# Antibody mutations against a Cupin 2 conserved barrel domain-containing protein from Rhodospirillales

Target sequence: MSVQAYHQSLETKGYDAPVEKTWTPHRLNDTHTHDVDLYLYILDGEMTVSGPGYSTVCRPGDTIEVPGSQDHVEQVGDQGVRFLVATRPAGA

Starting antibody Fv, numbered sequentially along each chain: VH: QVQLQESGPGLVAPSQSLSITCTVSGFSLAGSFVNWVRQPPGKGLEWLGMIFIDGETNYNSALKSRLSISKDNSKSQVFLKMNSLHTDDTARYYCARNRNNGLDYWGQGTTLTVSS VL: DIVLTQSPASLSASVGETVTITCRASGNIEDILAWYQQKQGKSPQLLVYSASNLADGVPSRFSGSGSGTQYSLKINSLQPEDFGSYYCQHSNGLSNTFGGGTKLEIK

Here is the predicted structure of the unmutated complex.
């Protein structure tokens, strides 16, 4: 997906304006939840997002949505990751 | 109610091996990270290692050659093994669950004394 | 490897005072810092995760702050039950370490 298509989809999906984040190589965000739904777009590097019954490797141009109540893990790859993240109220 | 409980031998001679079992309840071990931490008498906390959700392990580099962590998800048990014990390994040994990159639940710990 | 330098190593304070304990990291830890309280003869208990998030059941007189390499735990209006040892910890999957601890004694 292009970054323009991601930005266009934010309004349709009810997400707020995204913020850019950069996480260092090998960072592990262990099992956690968020109070909000997350919608990510990978700009650079790689990150694996895992939850019950799934593990998805996200690379530049990939998107992933994570429901607010879902336990998940984020594992950053060897080159770090740079990404956009937008949020909306859980269950929206 | 999340609980962790360590069980170990109490007293061991130098050069022998330690085996400690952490039994967990109230959460799924298959979906959780578990850490081992020790505390020598009157001293601070020392991280020993962790076992990942997928069974991979990471160890304190200073102790790595002597440590082994494994688990049995069906028994809700995590295992710590340490070889070639010395008196400096005398400590209270804890297992703890990791969430949000913090140890949110700890066992009561079990004391190991290494003495001739 | 990340090294956490915790200060002071010990301190004494009176009930009702405000105290601050600091934890300095040898490199940027991206707010991945936890604080623990350990009362004499007990297991450690989580106070703060992710630098500033209060764990469930922890009194609001505790607060964590900081970013990058500098982090603090603040205890407002110190109570008799707050004495004991305090530890910071960083754990990001690659680096796992505790600070040296701070012993808080009530005057």
């Amino acid at each position: 997906m292009s970054v323009q298509a991601y930005h266009q989809s934010l309004e349709t999906k009810g997400y707020d304006a995204p913020v850019e984040k950069t996480w260092t190589p090998h960072r592990l965000n262990d099992t956690h939840t968020h109070d909000v739904d997350l919608y990510l777009y990978i700009l650079d590097g790689e990150m694996t997002v895992s939850g019950p019954g799934y593990s998805t490797v996200c690379r530049p141009g990939d998107t992933i949505e994570v429901p607010g109540s879902q336990d998940h893990v984020e594992q950053v790859g060897d080159q770090g990751v740079r990404f956009l993240v937008a949020t909306r109220p859980a269950g929206a | 109610q999340v609980q962790l409980q360590e069980s170990g031998p109490g007293l061991v001679a130098p050069s022998q091996s330690l085996s400690i079992t952490c039994t967990v309840s109230g959460f799924s071990l298959a979906g959780s990270f578990v850490n081992w931490v020790r505390q020598p008498p009157g001293k601070g906390l020392e991280w020993l290692g962790m076992i990942f959700i997928d069974g991979e392990t990471n160890y304190n580099s200073a102790l790595k050659s002597r440590l082994s962590i494994s688990k049995d998800n069906s028994k809700s048990q995590v295992f710590l093994k340490m070889n070639s014990l010395h008196t400096d390994d005398t400590a209270r040994y804890y297992c703890a669950r990791n969430r949000n990159n913090g140890l949110d639940y700890w066992g009561q710990g079990t004391t190991l004394t290494v003495s001739s | 490897d990340i090294v956490l330098t915790q200060s002071p190593a010990s301190l004494s304070a009176s009930v009702g005072e405000t105290v601050t304990i600091t934890c300095r990291a040898s490199g940027n830890i991206e707010d991945i810092l936890a604080w623990y309280q350990q009362k004499q003869g007990k297991s450690p208990q989580l106070l703060v995760y992710s630098a500033s998030n209060l764990a469930d059941g922890v009194p609001s007189r505790f607060s964590g702050s900081g970013s990058g390499t500098q982090y603090s735990l603040k205890i407002n209006s110190l109570q008799p039950e707050d004495f004991g040892s305090y530890y910071c910890q960083h754990s990001n999957g690659l680096s796992n370490t505790f600070g040296g601890g701070t012993k808080l004694e009530i005057k």

All structures and binding effects described here came from computation rather than experiment.

## Glutamine in place of light-chain Glu30

The glutamine variant was expected to bind far more weakly than the starting design. Glu30, in CDR-L1, had hydrogen-bonded to target Thr24 and formed a salt bridge with target Arg27. Glutamine, similar in size but neutral, gave no reliable bound structure, suggesting that the charge mattered.

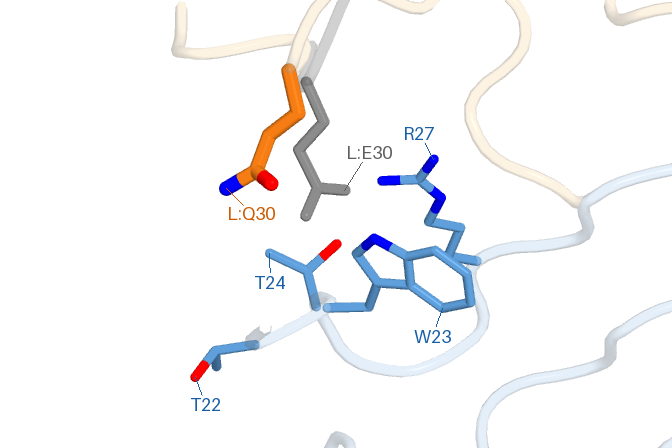
Glutamine (orange) in place of light-chain Glu30 (gray), overlaid on the earlier pose near target Thr24 and Arg27 (blue). Throughout, dashed lines are the polar contacts of just the one model drawn; some don't hold up in repeat predictions, and the text doesn't count them.

## Tyrosine in place of heavy-chain Phe33, leucine in place of heavy-chain Ile53

The predicted effect of tyrosine and leucine together was strongly negative. Phe33 had rested against target Leu28, Asp30 and Val73, while Ile53 only grazed target Thr31 and Val73. The variant could not be placed with confidence. Tyrosine's hydroxyl may have crowded the site, but neither mutation was tested alone.

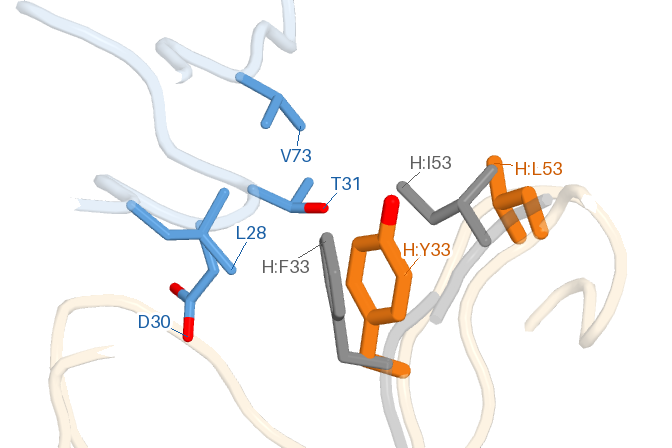
Heavy-chain Tyr33 and Leu53 overlaid on the earlier pose near target Leu28, Asp30, Thr31 and Val73.

## Aspartate in place of light-chain Glu30

In the model, the sequence containing aspartate bound more loosely. It kept a hydrogen bond to target Thr24 but lost the bond to that residue's backbone and the salt bridge with target Arg27. Taken with glutamine, this implied a need for both charge and reach.

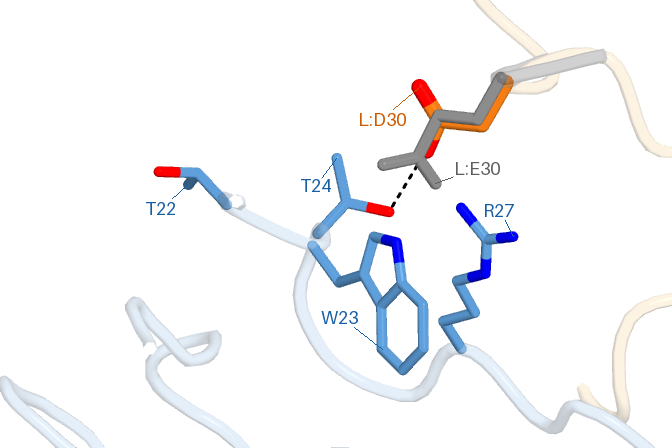
Aspartate in place of light-chain Glu30, near target Thr24 and Arg27.

## Leucine in place of heavy-chain Asn98, serine in place of light-chain Gly93

The computed verdict on leucine with serine was a gain, making this the best design so far. In CDR-H3, Leu98 still lay against target Asp30 but gave up asparagine's hydrogen bond, while heavy-chain Arg99 gained a backbone bond to that aspartate.

In CDR-L3, Gly93 had only brushed target Leu28. Ser93 bonded to the backbone of target His26 through both its hydroxyl and its own backbone, and touched target Gln75. Light-chain Asn92 lost its backbone bond to target Leu28. Serine's new bonds were a plausible cause of the gain, though the mutations came together.

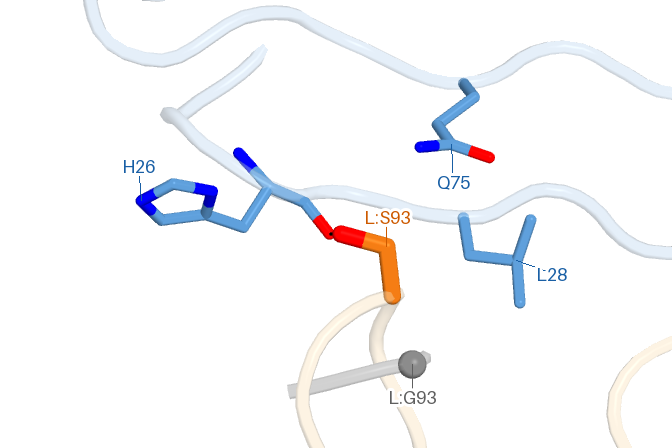
Serine in place of light-chain Gly93, near target His26, Leu28 and Gln75.

## Lysine in place of heavy-chain Asn101

The lysine mutant was predicted to bind far less avidly than the best design so far. Asn101 had bonded through its side chain to the backbone of target Leu28, and through its backbone to target Asp30. No credible complex emerged with lysine, which was perhaps too long despite the acid nearby.

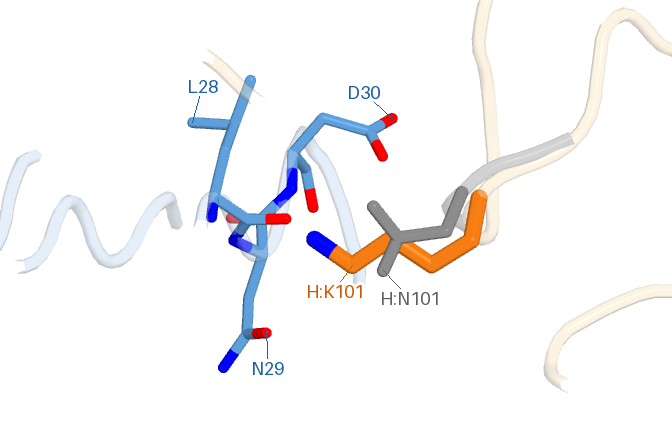
Lysine in place of heavy-chain Asn101, overlaid on the earlier pose near target Leu28 and Asp30.

## Leucine in place of heavy-chain Asn101

For the leucine variant, much weaker binding was expected, and its pose was uncertain. Leucine is close to asparagine in size, but its side chain cannot hydrogen-bond. Together with lysine, it suggested that the site favored a compact polar group.

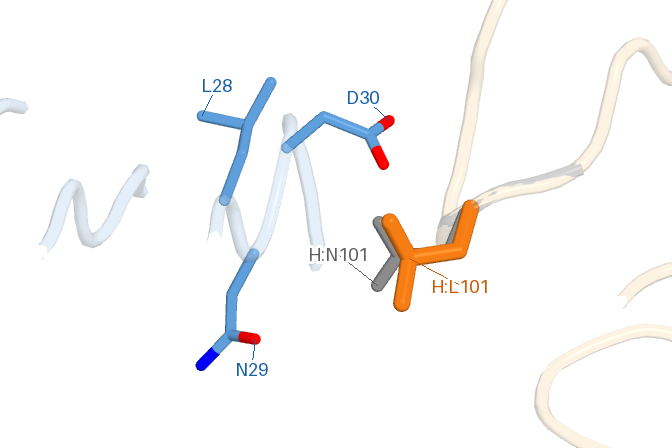
Leucine in place of heavy-chain Asn101, overlaid on the earlier pose near target Leu28 and Asp30.

## Leucine in place of light-chain Ile32

The modelled effect of this leucine was positive, and it was carried forward. Both isomers lay against target Arg27, so the contacts did not explain the gain. Leucine's branching may have better suited the arginine's hydrocarbon stem.

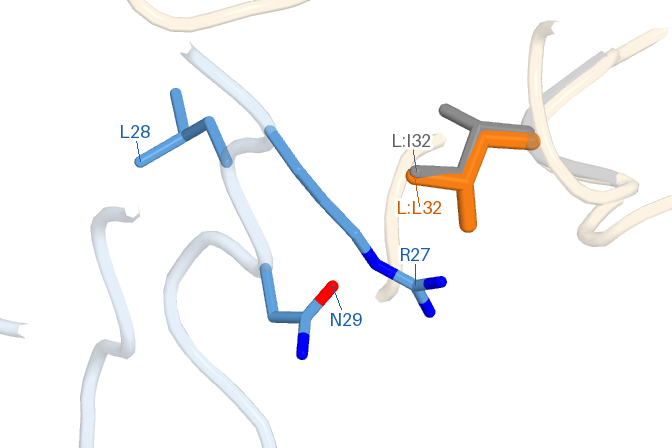
Leucine in place of light-chain Ile32, near target Arg27.

## Serine in place of both heavy-chain Leu98 and light-chain Asn96

The sequence with both serines was predicted to bind about as tightly as the best design so far, and was not kept. Ser98 replaced packing against target Asp30 with a hydrogen bond. Heavy-chain Arg99 lost its bond to that aspartate, and one from heavy-chain Asn101 shifted to the aspartate's backbone. These exchanges may have cancelled out. Neither residue at light-chain position 96 made lasting target contact.

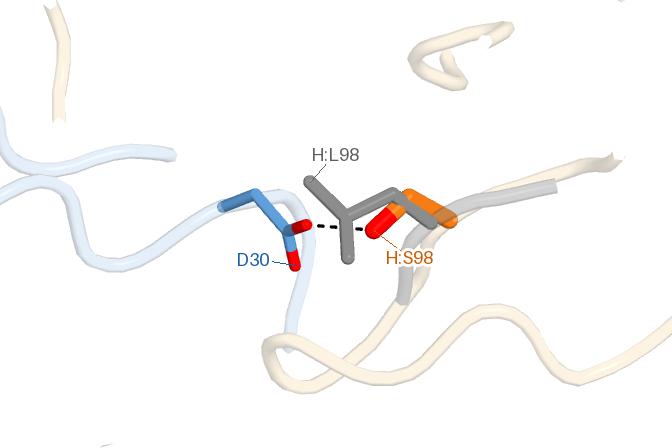
Serine in place of heavy-chain Leu98, near target Asp30.

## Asparagine in place of heavy-chain Asp104

The prediction for asparagine was essentially no change, and Asp104 stayed. Neither side chain steadily touched the target, probably explaining why the charge was dispensable.

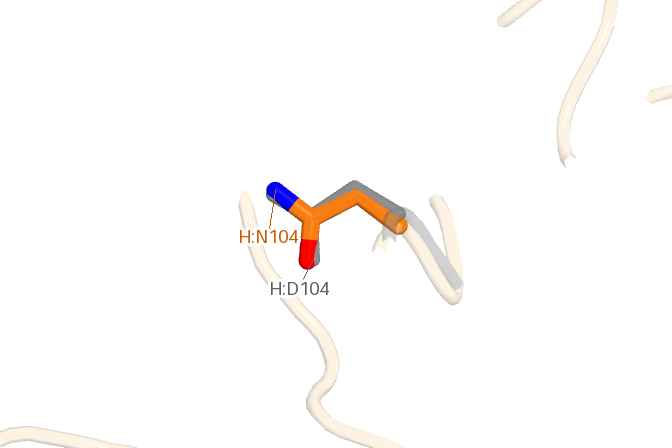
Asparagine in place of heavy-chain Asp104, with no target residue close enough to draw.

## Isoleucine in place of heavy-chain Phe52, alanine in place of light-chain Ser93

The isoleucine and alanine mutant was expected to bind less avidly than the best design so far. Ile52 lost phenylalanine's faint contact with target Gln75. Ala93 kept the backbone pairing with target His26 and touched His26 and Gln75, but lacked the hydroxyl bond. A bond from heavy-chain Asn101 also moved to the backbone of target Asp30. The missing hydroxyl may have contributed, but was not isolated.

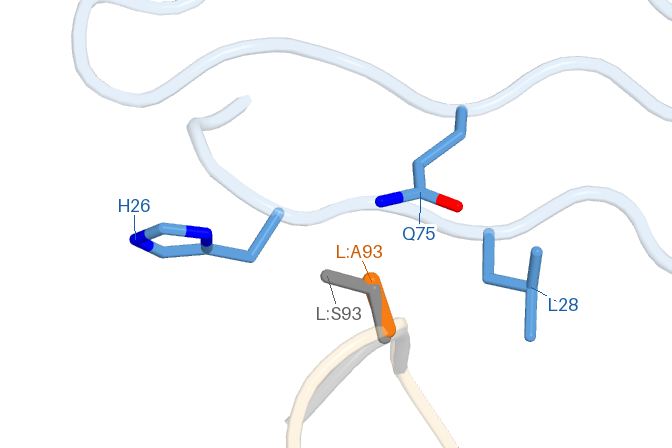
Alanine in place of light-chain Ser93, near target His26 and Gln75.

## Isoleucine in place of heavy-chain Phe33, glycine in place of light-chain Ser91

For isoleucine with glycine, predicted binding was far weaker. Ile33 retained target Leu28 but no longer reached Asp30 or Val73, and light-chain Glu30 lost its bond to the backbone of target Thr24. Light-chain position 91 made no steady contact either way. Losing the broad aromatic ring was a likely cause, although glycine could also have loosened CDR-L3.

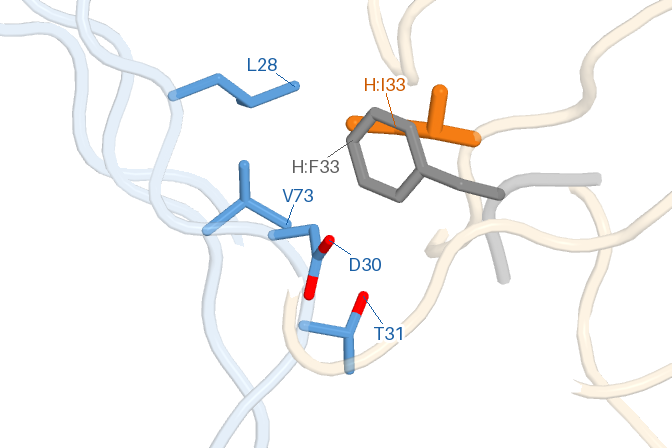
Isoleucine in place of heavy-chain Phe33, near target Leu28, Asp30 and Val73.

## Phenylalanine in place of heavy-chain Leu98, lysine in place of light-chain Asn92

The computed effect of phenylalanine with lysine was sharply negative. Leu98 had sat against target Asp30 and Asn92 against target His26, but the variant had no dependable pose. The ring may have fitted poorly, or lysine may have been repelled by target Arg27.

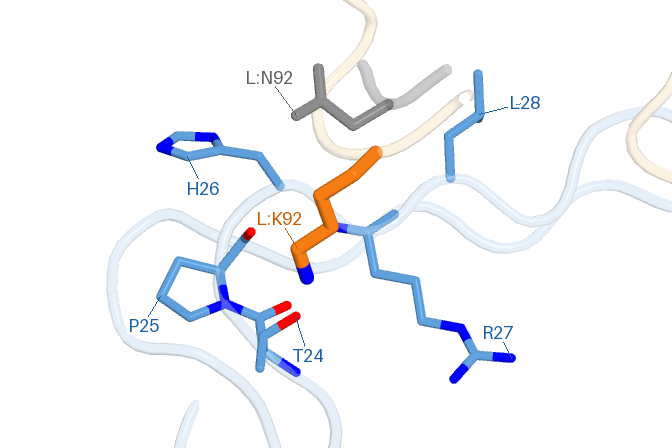
Lysine in place of light-chain Asn92, overlaid on the earlier pose near target His26 and Arg27.

## Asparagine in place of heavy-chain Phe52, arginine in place of heavy-chain Leu98

The sequence containing asparagine and arginine bound more loosely in the model. Arg98 kept the packing against target Asp30 and added a salt bridge, but heavy-chain Arg99 lost its bond there and one from heavy-chain Asn101 shifted to the aspartate's backbone. Asn52 lost the faint contact with target Gln75, while light-chain Ser93 exchanged packing on Gln75 for a hydrogen bond. The new salt bridge apparently could not offset the losses.

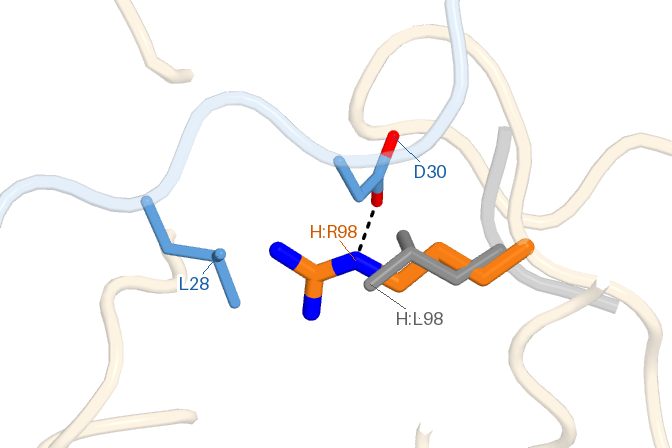
Arginine in place of heavy-chain Leu98, near target Asp30.

## Proline in place of heavy-chain Ile53, serine in place of light-chain Asn96

The prediction for proline with serine was a gain, and both entered the best design so far. Ile53 had leaned on target Val73, whereas Pro53 only skimmed target Thr31, and light-chain position 96 remained without steady contact. The contacts offered no explanation. Proline might have stiffened CDR-H2, but neither mutation was isolated.

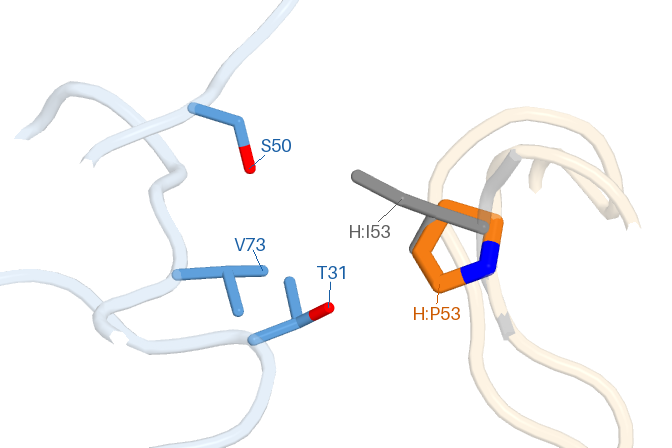
Proline in place of heavy-chain Ile53, near target Thr31 and Val73.

## Glutamate in place of heavy-chain Arg99, threonine in place of light-chain Leu94

The glutamate and threonine mutant was predicted to bind far less avidly than the best design so far. Glu99 kept the backbone bond to target Asp30 but lost arginine's packing on target Thr31 and its salt bridge with target Asp71. Thr94 touched target His26 as leucine had. Charge reversal beside two aspartates seemed the likelier cause.

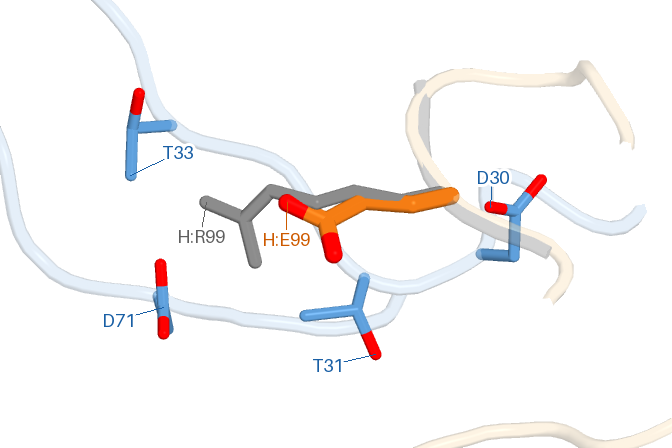
Glutamate in place of heavy-chain Arg99, near target Asp30, Thr31 and Asp71.

## Glutamate in place of heavy-chain Phe52, leucine in place of heavy-chain Asn101

For glutamate with leucine, much weaker binding was expected. Phe52 had grazed target Gln75, and Asn101 had held a backbone bond to target Asp30. No trustworthy pose emerged. Leu101 alone had done the same earlier, so little could be learned about Glu52.

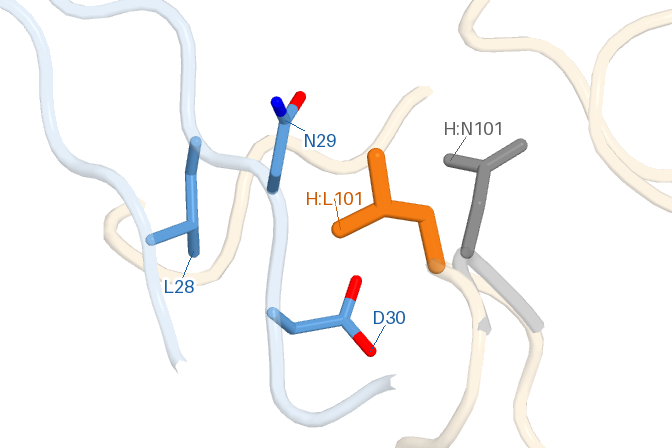
Leucine in place of heavy-chain Asn101, overlaid on the earlier pose near target Leu28 and Asp30.

## Aspartate in place of heavy-chain Phe33, alanine in place of light-chain Ser93

The predicted effect of aspartate with alanine was heavily negative, and the binding geometry was uncertain. Aspartate replaced the ring covering target Leu28, Asp30 and Val73, while alanine removed the hydroxyl bonded to target His26. Ala93 had allowed a pose before, which cast suspicion on placing an acid beside hydrophobic residues and another acid.

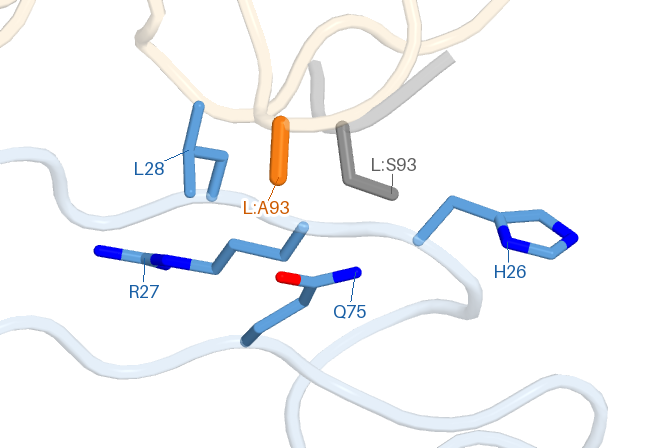
Alanine in place of light-chain Ser93, overlaid on the earlier pose near target His26 and Gln75.

## Aspartate in place of heavy-chain Asn100, glutamine in place of light-chain Leu94

The sequence containing aspartate and glutamine was computed to bind with roughly unchanged tightness, and was not kept. Asp100 preserved the bonds to target Asp30 and Thr31, probably because they came from the antibody's backbone. Gln94 lay against target His26 as leucine had.

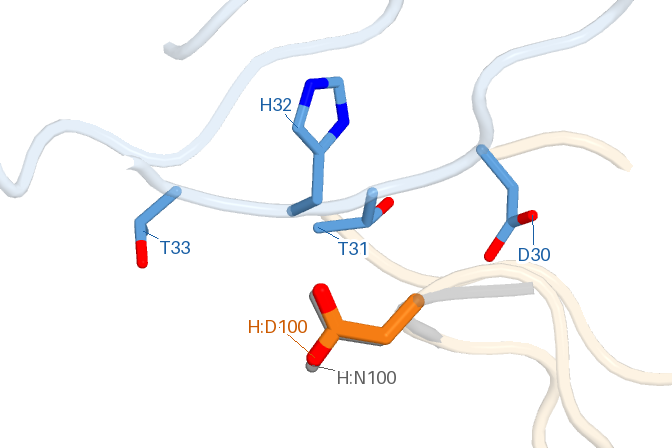
Aspartate in place of heavy-chain Asn100, near target Asp30 and Thr31.

## The final design

The best design overall carried heavy-chain Pro53 and Leu98 with light-chain Leu32, Ser93 and Ser96. It was predicted to bind far better than the starting antibody, with a confidently modelled interface.

Final sequence: VH: QVQLQESGPGLVAPSQSLSITCTVSGFSLAGSFVNWVRQPPGKGLEWLGMIFPDGETNYNSALKSRLSISKDNSKSQVFLKMNSLHTDDTARYYCARLRNNGLDYWGQGTTLTVSS VL: DIVLTQSPASLSASVGETVTITCRASGNIEDLLAWYQQKQGKSPQLLVYSASNLADGVPSRFSGSGSGTQYSLKINSLQPEDFGSYYCQHSNSLSSTFGGGTKLEIK

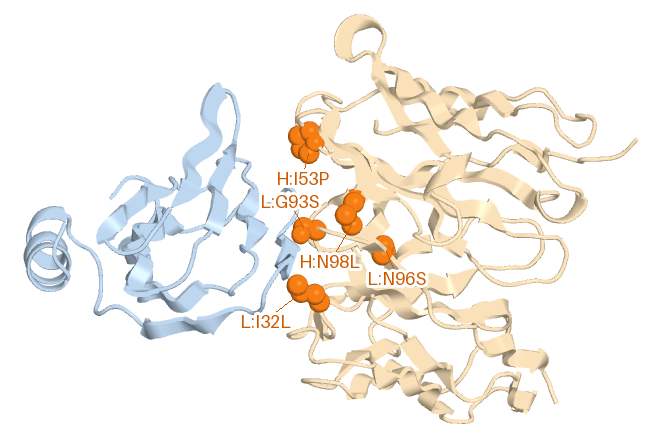
The final complex, with the target pale blue, the antibody pale orange and the mutated side chains as orange spheres.

## What this target wants from a binder

The predictions favored a grip on the target stretch from Thr24 to Thr31, with an ion pair on either side. Light-chain Glu30 supplied a long acidic side chain for target Arg27, and heavy-chain Arg99 a long basic one for target Asp71. Between them, the favored designs had a plain aromatic ring at heavy-chain position 33 and a compact polar asparagine at heavy-chain position 101. Leucine was preferred to isoleucine at light-chain position 32, and a small hydroxyl at light-chain position 93 appeared to suit the backbone of target His26.

Heavy-chain positions 100 and 104 and light-chain position 94 tolerated some substitution, and heavy-chain position 98 appeared to accept leucine or serine. The predictions argued against shortening or neutralizing light-chain Glu30, or putting lysine or leucine at heavy-chain position 101. On the less certain evidence of paired mutations, they also disfavored replacing heavy-chain Phe33 or Phe52, reversing the charge of heavy-chain Arg99, and placing large side chains at heavy-chain position 98.